A tyrosine on a strand of the target, subunit F of a bacterial Na(+)-translocating NADH-quinone reductase, marks the site for this 64-residue minibinder. Everything said here about structures and binding comes from computation rather than measurement.

Target sequence: METKSTMTREEIHDFGVQIVYEEMVKEGYEILGANPSPAVTPQIVARKNGKLCFVVVRTDVYPNKGRLADDREFFYNLEHAERNNAVCYFAGIGICNAAATDAGDEAAMGVPVRDAGFYVDFDGLKVMTTLDRAGAANGSGQPG

Starting binder: MAWKWELEERKNGYVVSMIHIETGKKLMAIVPFSKDDTPEEKERKKERALELGKRYVEYQDRKQ

The binder's third strand pairs with the target's strand at Phe118 and Val120, while its helix lies against target Tyr119. All mutations are in the binder. Each mutant is built on and compared with the working design, the best so far.

## Mutant 1

Problem: Glu6, on the first strand, pairs with target Lys26. On the third, Met28 and Ile30 pack against target Ile19 and Val120. How would binding shift with Glu6→Asp, Met28→Tyr and Ile30→Glu?

Solution: It would probably weaken greatly, and no reliable complex emerges. Burying a charge at position 30 is a plausible cause, though untested alone.

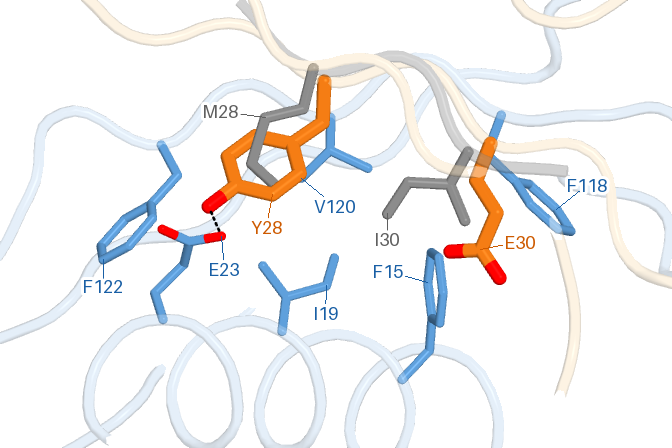
Met28→Tyr and Ile30→Glu near target Phe15, Ile19 and Val120, with old side chains gray, new ones orange and target residues blue. Throughout, dashed lines are the polar contacts of just the one model drawn; the text follows the consensus of the predictions, so the two can differ.

## Mutant 2

Problem: In the helix, Ala49 has no lasting target contact, and Tyr59 hydrogen-bonds to target Tyr62. Might Ala49→Val with Tyr59→Met be expected to bind more poorly?

Solution: No; it should bind better, and becomes the working design. Met59 packs against target Tyr119, perhaps a better use of the position, although Val49 could help from within the fold.

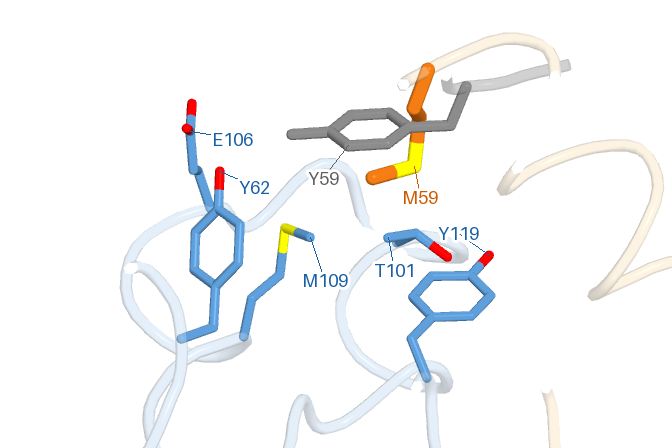
Tyr59→Met near target Tyr62 and Tyr119.

## Mutant 3

Problem: Met28 covers target Ile19, Glu23 and Val120; third-strand Pro32 meets target Asp115, Ala116 and Phe118; helical Leu52 meets target Ala98 and Tyr119. Do Met28→Ala, Pro32→Phe and Leu52→Gly hurt or help?

Solution: They hurt predicted binding badly. Phe32 reaches target Phe15, but Ala28 and Gly52 keep only backbone hydrogen bonds, suggesting that strand pairing needs side-chain packing around it.

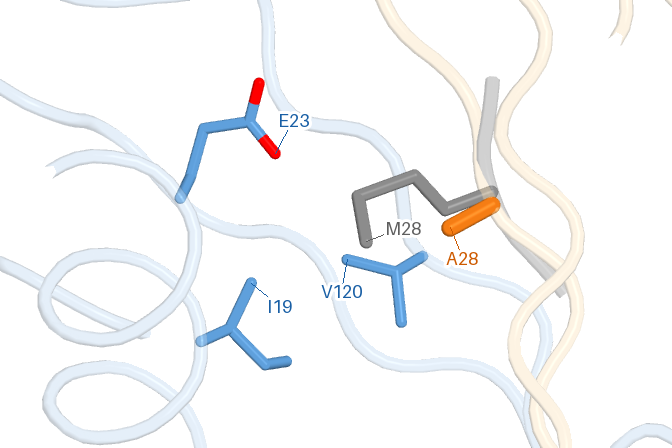
Met28→Ala near target Ile19, Glu23 and Val120.

## Mutant 4

Problem: Glu6 pairs with target Lys26, first-strand Arg10 with target Glu22 and Glu23, and Met28 covers target Ile19. Are Glu6→Asp, Arg10→Thr and Met28→Arg an improvement or a regression?

Solution: A predicted regression. Asp6 keeps its salt bridge and Arg28 gains one with target Glu23, but Thr10 loses contact, which may outweigh the gain.

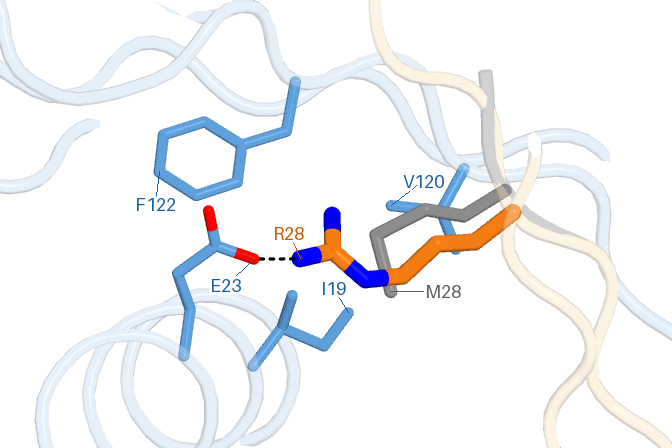
Met28→Arg near target Ile19, Glu23, Val120 and Phe122.

## Mutant 5

Problem: Pro32 rests on target residues including Phe118, and Leu52 on target Ala98 and Tyr119. What would Pro32→Ser and Leu52→Val do to binding?

Solution: It would likely weaken. Val52 keeps both partners, but small, polar Ser32 only grazes the target, and salt bridges from binder Arg10 and Lys25 disappear. Looser packing may be responsible.

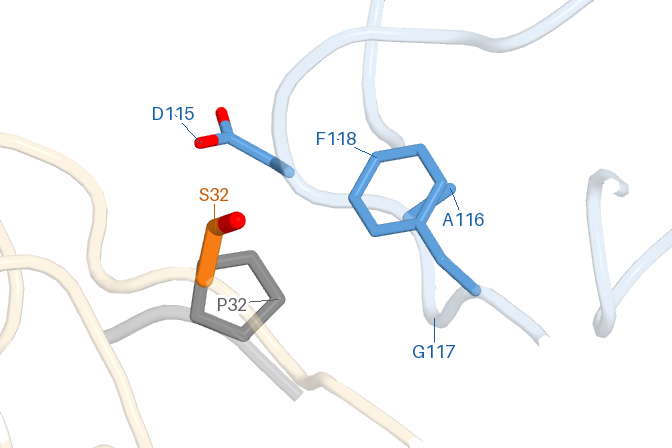
Pro32→Ser near target Asp115, Ala116 and Phe118.

## Mutant 6

Problem: Glu6 pairs with target Lys26, while Arg10 and the binder's own third-strand Lys26 pair with target Glu23. Might Glu6→Tyr, Arg10→Ile and Lys26→Leu bind more poorly?

Solution: Yes, much poorer binding is expected. Tyr6 and Ile10 lose contact, and Leu26 merely brushes target Phe122. The target's charged helix face apparently needs charged partners.

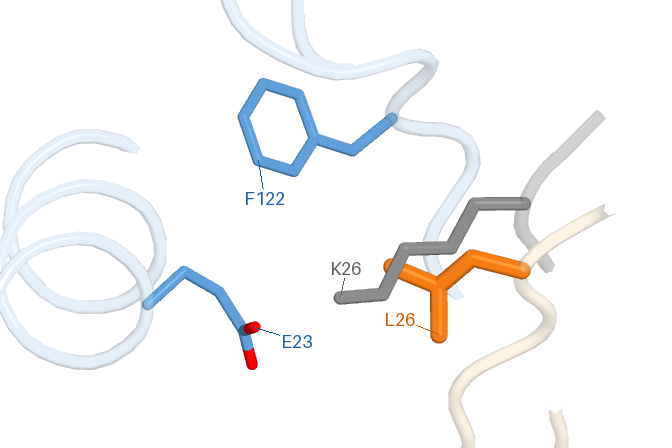
Lys26→Leu near target Glu23 and Phe122.

## Mutant 7

Problem: On the third strand, Lys25 pairs with target Asp121 and Asp123, and Leu27 grazes target Val120. Leu52 meets target Ala98 and Tyr119. Do Lys25→Leu, Leu27→Ser and Leu52→Tyr hurt or help?

Solution: They hurt, by prediction. Ser27 hydrogen-bonds to the backbone of target Val120 and Tyr52 packs more widely, but these gains may not repay the salt bridges that Leu25 forfeits.

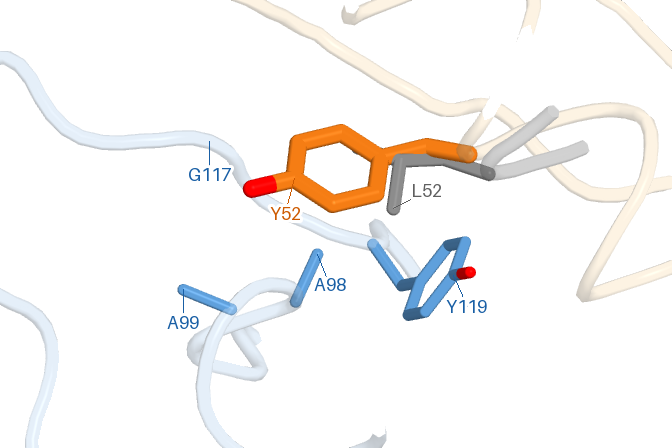
Leu52→Tyr near target Ala98, Ala99, Gly117 and Tyr119.

## Mutant 8

Problem: Binder Lys26 pairs with target Glu23, while the binder's loop Glu22 and helical Leu50 have no lasting target contact. Are Glu22→Lys, Lys26→Arg and Leu50→Lys an improvement or a regression?

Solution: A predicted improvement, and the new working design. Arg26 pairs with target Glu27 and both packs and hydrogen-bonds against target Asp123. Neither new lysine engages, though their charge may suit this acidic site.

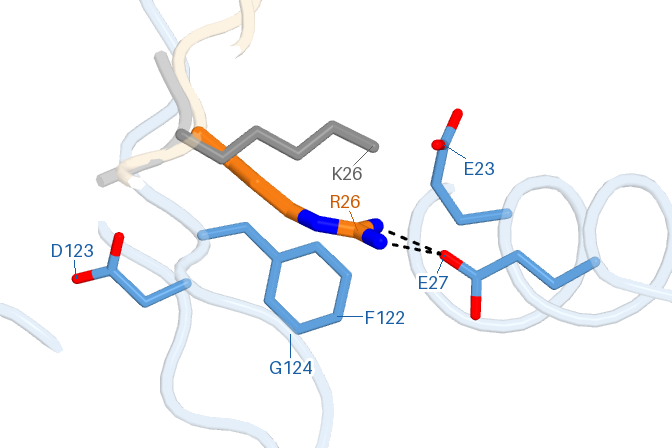
Lys26→Arg near target Glu23, Glu27 and Asp123.

## Mutant 9

Problem: Third-strand Ala29 grazes target Phe118 and Tyr119, helical Arg48 pairs with target Asp102, and Met59 packs on target Tyr119. How would binding shift with Ala29→Asp, Arg48→Lys and Met59→Glu?

Solution: It would probably weaken sharply, with no dependable complex predicted. Two new acids beside aromatic rings, on an already acidic target, could explain this.

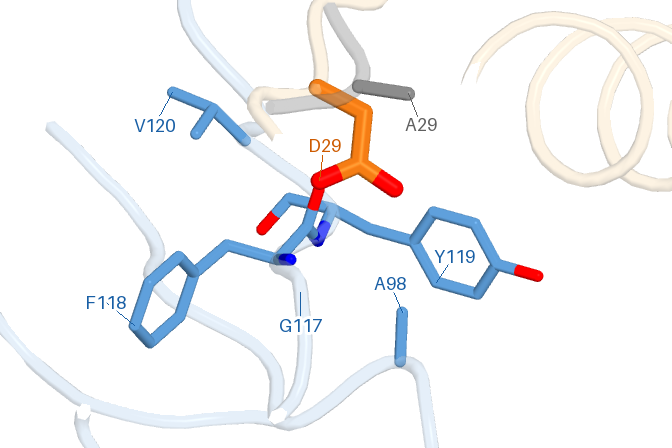
Ala29→Asp laid onto the working design's pose, near target Phe118 and Tyr119.

## Mutant 10

Problem: Met28 covers target Ile19 and Val120, Pro32 meets target Asp115 and Phe118, and Met59 meets target Tyr119. Might Met28→Arg, Pro32→Gln and Met59→Leu bind more poorly?

Solution: Yes, poorer binding is expected. Arg28 pairs with target Glu23 but gives up packing, Gln32 makes only glancing contact, and Leu59 shifts to target Met109. Reduced nonpolar contact is a likely cost.

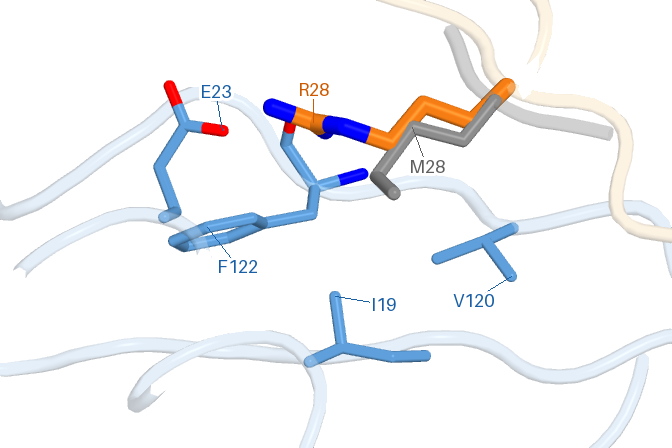
Met28→Arg near target Ile19, Glu23 and Val120.

## Mutant 11

Problem: Glu6, Arg26 and helical Arg55 form salt bridges with target Lys26, Glu27 and Asp102, respectively. Do Glu6→Leu, Arg26→Tyr and Arg55→Met hurt or help?

Solution: They are predicted to hurt. Tyr26 hydrogen-bonds to target Glu23 and Lys26 and packs on target Phe122, but this seems not to replace the lost charge pairs.

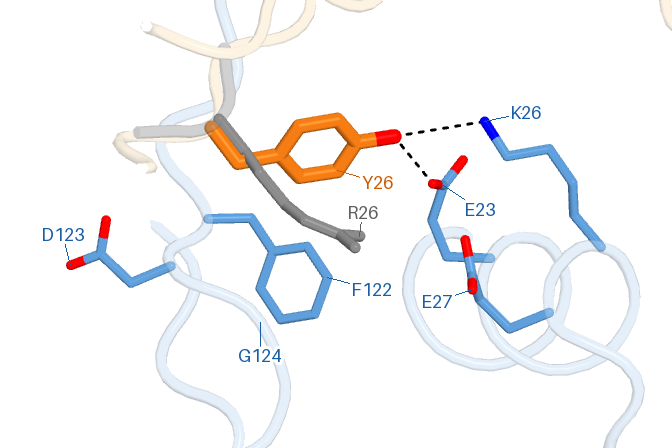
Arg26→Tyr near target Glu23, Lys26, Glu27 and Phe122.

## Mutant 12

Problem: Arg26 engages target Glu27 and Asp123, Ala29 grazes target Tyr119, and Arg48 pairs with target Asp102. Are Arg26→Met, Ala29→Ile and Arg48→Gln an improvement or a regression?

Solution: A large predicted regression. Met26 and Ile29 pack on target Phe122 and Tyr119, respectively, but both arginines' salt bridges vanish, probably the greater effect.

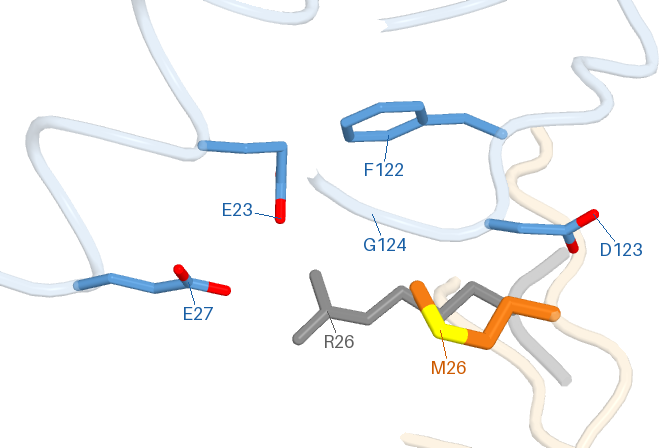
Arg26→Met near target Glu27, Phe122 and Asp123.

## Mutant 13

Problem: Glu6 pairs with target Lys26, Ile30 packs on target Phe15 and shares a backbone hydrogen bond with target Phe118, and Arg55 pairs with target Asp102. What would Glu6→Lys, Ile30→Pro and Arg55→Phe do to binding?

Solution: It would likely weaken drastically; no convincing complex forms. Proline lacks a backbone NH and may break the strand pairing, while the new lysine would face a like charge.

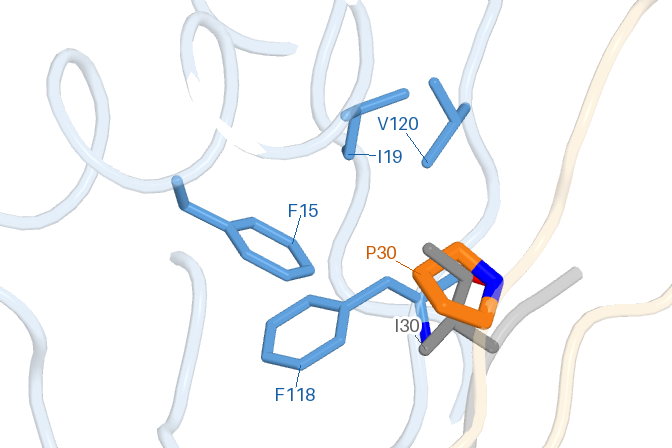
Ile30→Pro laid onto the working design's pose, near target Phe15, Ile19 and Phe118.

## Mutant 14

Problem: Met28 covers target Ile19, Glu23 and Val120, Pro32 meets target Asp115 and Phe118, and Arg55 pairs with target Asp102. Might Met28→Gln, Pro32→Leu and Arg55→Gln bind more poorly?

Solution: No; binding should be similar, and the working design stays. Gln28 and Gln55 hydrogen-bond to target Glu23 and Tyr119, respectively, and Leu32 packs on target Phe15, Arg114 and Phe118. Gains may balance losses.

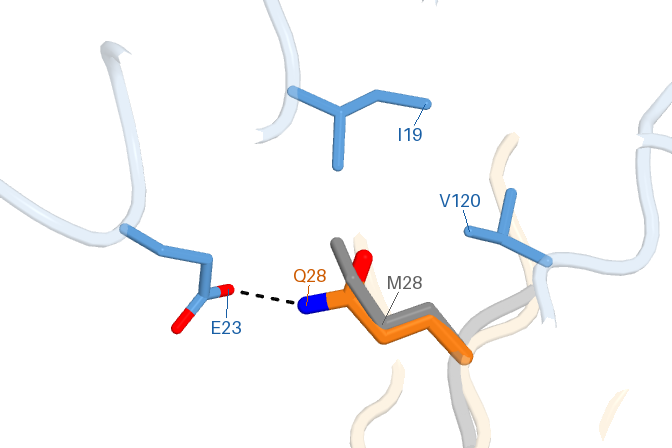
Met28→Gln near target Ile19, Glu23 and Val120.

## Mutant 15

Problem: First-strand Trp5, loop Ser34 and helical Gly53 have no lasting target contact. Do Trp5→Phe, Ser34→Leu and Gly53→Ala hurt or help?

Solution: They help predicted binding, and all are carried forward. Leu34 packs on target Asp115, binder Leu27 reaches target Asp121, and Met59 moves from target Tyr119 to Thr101 and Met109. Ala53 may also steady the helix, so the credit cannot be assigned.

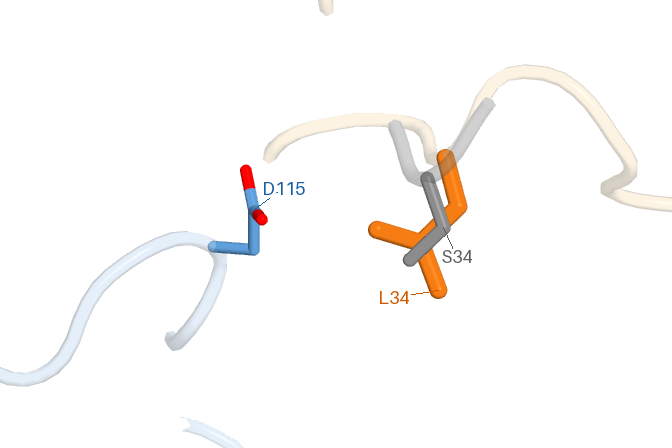
Ser34→Leu near target Asp115.

## Mutant 16

Problem: Arg10 pairs with target Glu22 and Glu23, Arg26 with target Glu23 and Glu27, and Met59 packs on target Thr101 and Met109. Are Arg10→His, Arg26→Ala and Met59→Val an improvement or a regression?

Solution: A steep predicted regression. All three shorter side chains only skim the target, suggesting that both reach and positive charge matter.

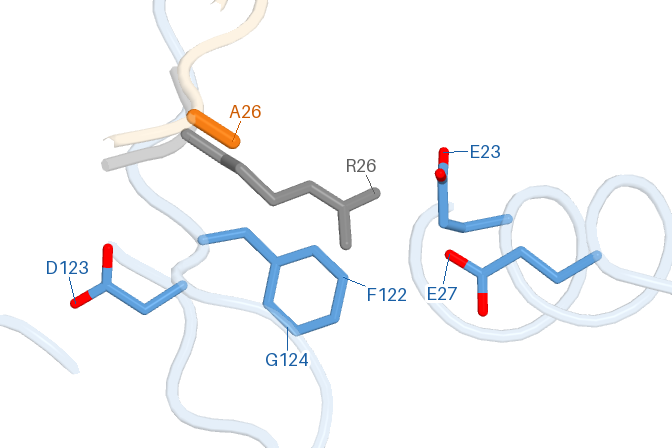
Arg26→Ala near target Glu23, Glu27 and Asp123.

## Mutant 17

Problem: Second-strand Tyr14 and loop Lys35 have no lasting target contact. How would binding shift with Tyr14→Met and Lys35→Pro?

Solution: It would probably not shift, and neither mutation is kept. Both new residues also stay clear of the target, which may explain why.

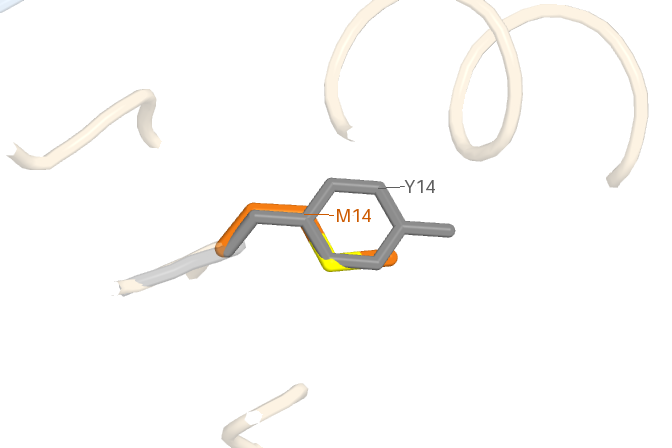
Tyr14→Met, with no target residue close enough to draw.

## The final design

The best design is mutant 15, which also carries the mutations of mutants 2 and 8. It is predicted to bind far better than the start, with a confidently modelled interface.

Final binder: MAWKFELEERKNGYVVSMIHIKTGKRLMAIVPFLKDDTPEEKERKKERVKELAKRYVEMQDRKQ

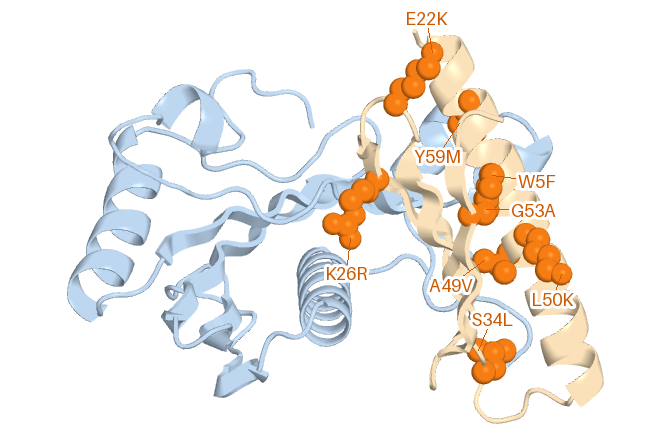
The whole final complex, with the target pale blue, the binder pale orange and side chains that differ from the start as orange spheres.

Although the mutations came in groups, the predictions favor a binder strand paired through positions 28 and 30 with target Val120 and Phe118, with nonpolar Ile30 covering target Phe15 and Ile19. Met28 and Pro32 flank it, though glutamine and leucine there were tolerated alongside Gln55. Leu52 and Tyr56 pack against target Tyr119, with Met59 and Leu34 extending the contact.

Around this core, the predictions favor long, positive side chains: Arg10 and Arg26 for target Glu22, Glu23 and Glu27, Lys25 for target Asp121, and Arg48 and, less strictly, Arg55 for target Asp102. Glu6 and Glu8 answer target Lys26. They disfavor trading these charge pairs for nonpolar contacts, stripping the side chains at 28 and 52, placing acids at 29, 30 or 59, and putting proline at 30.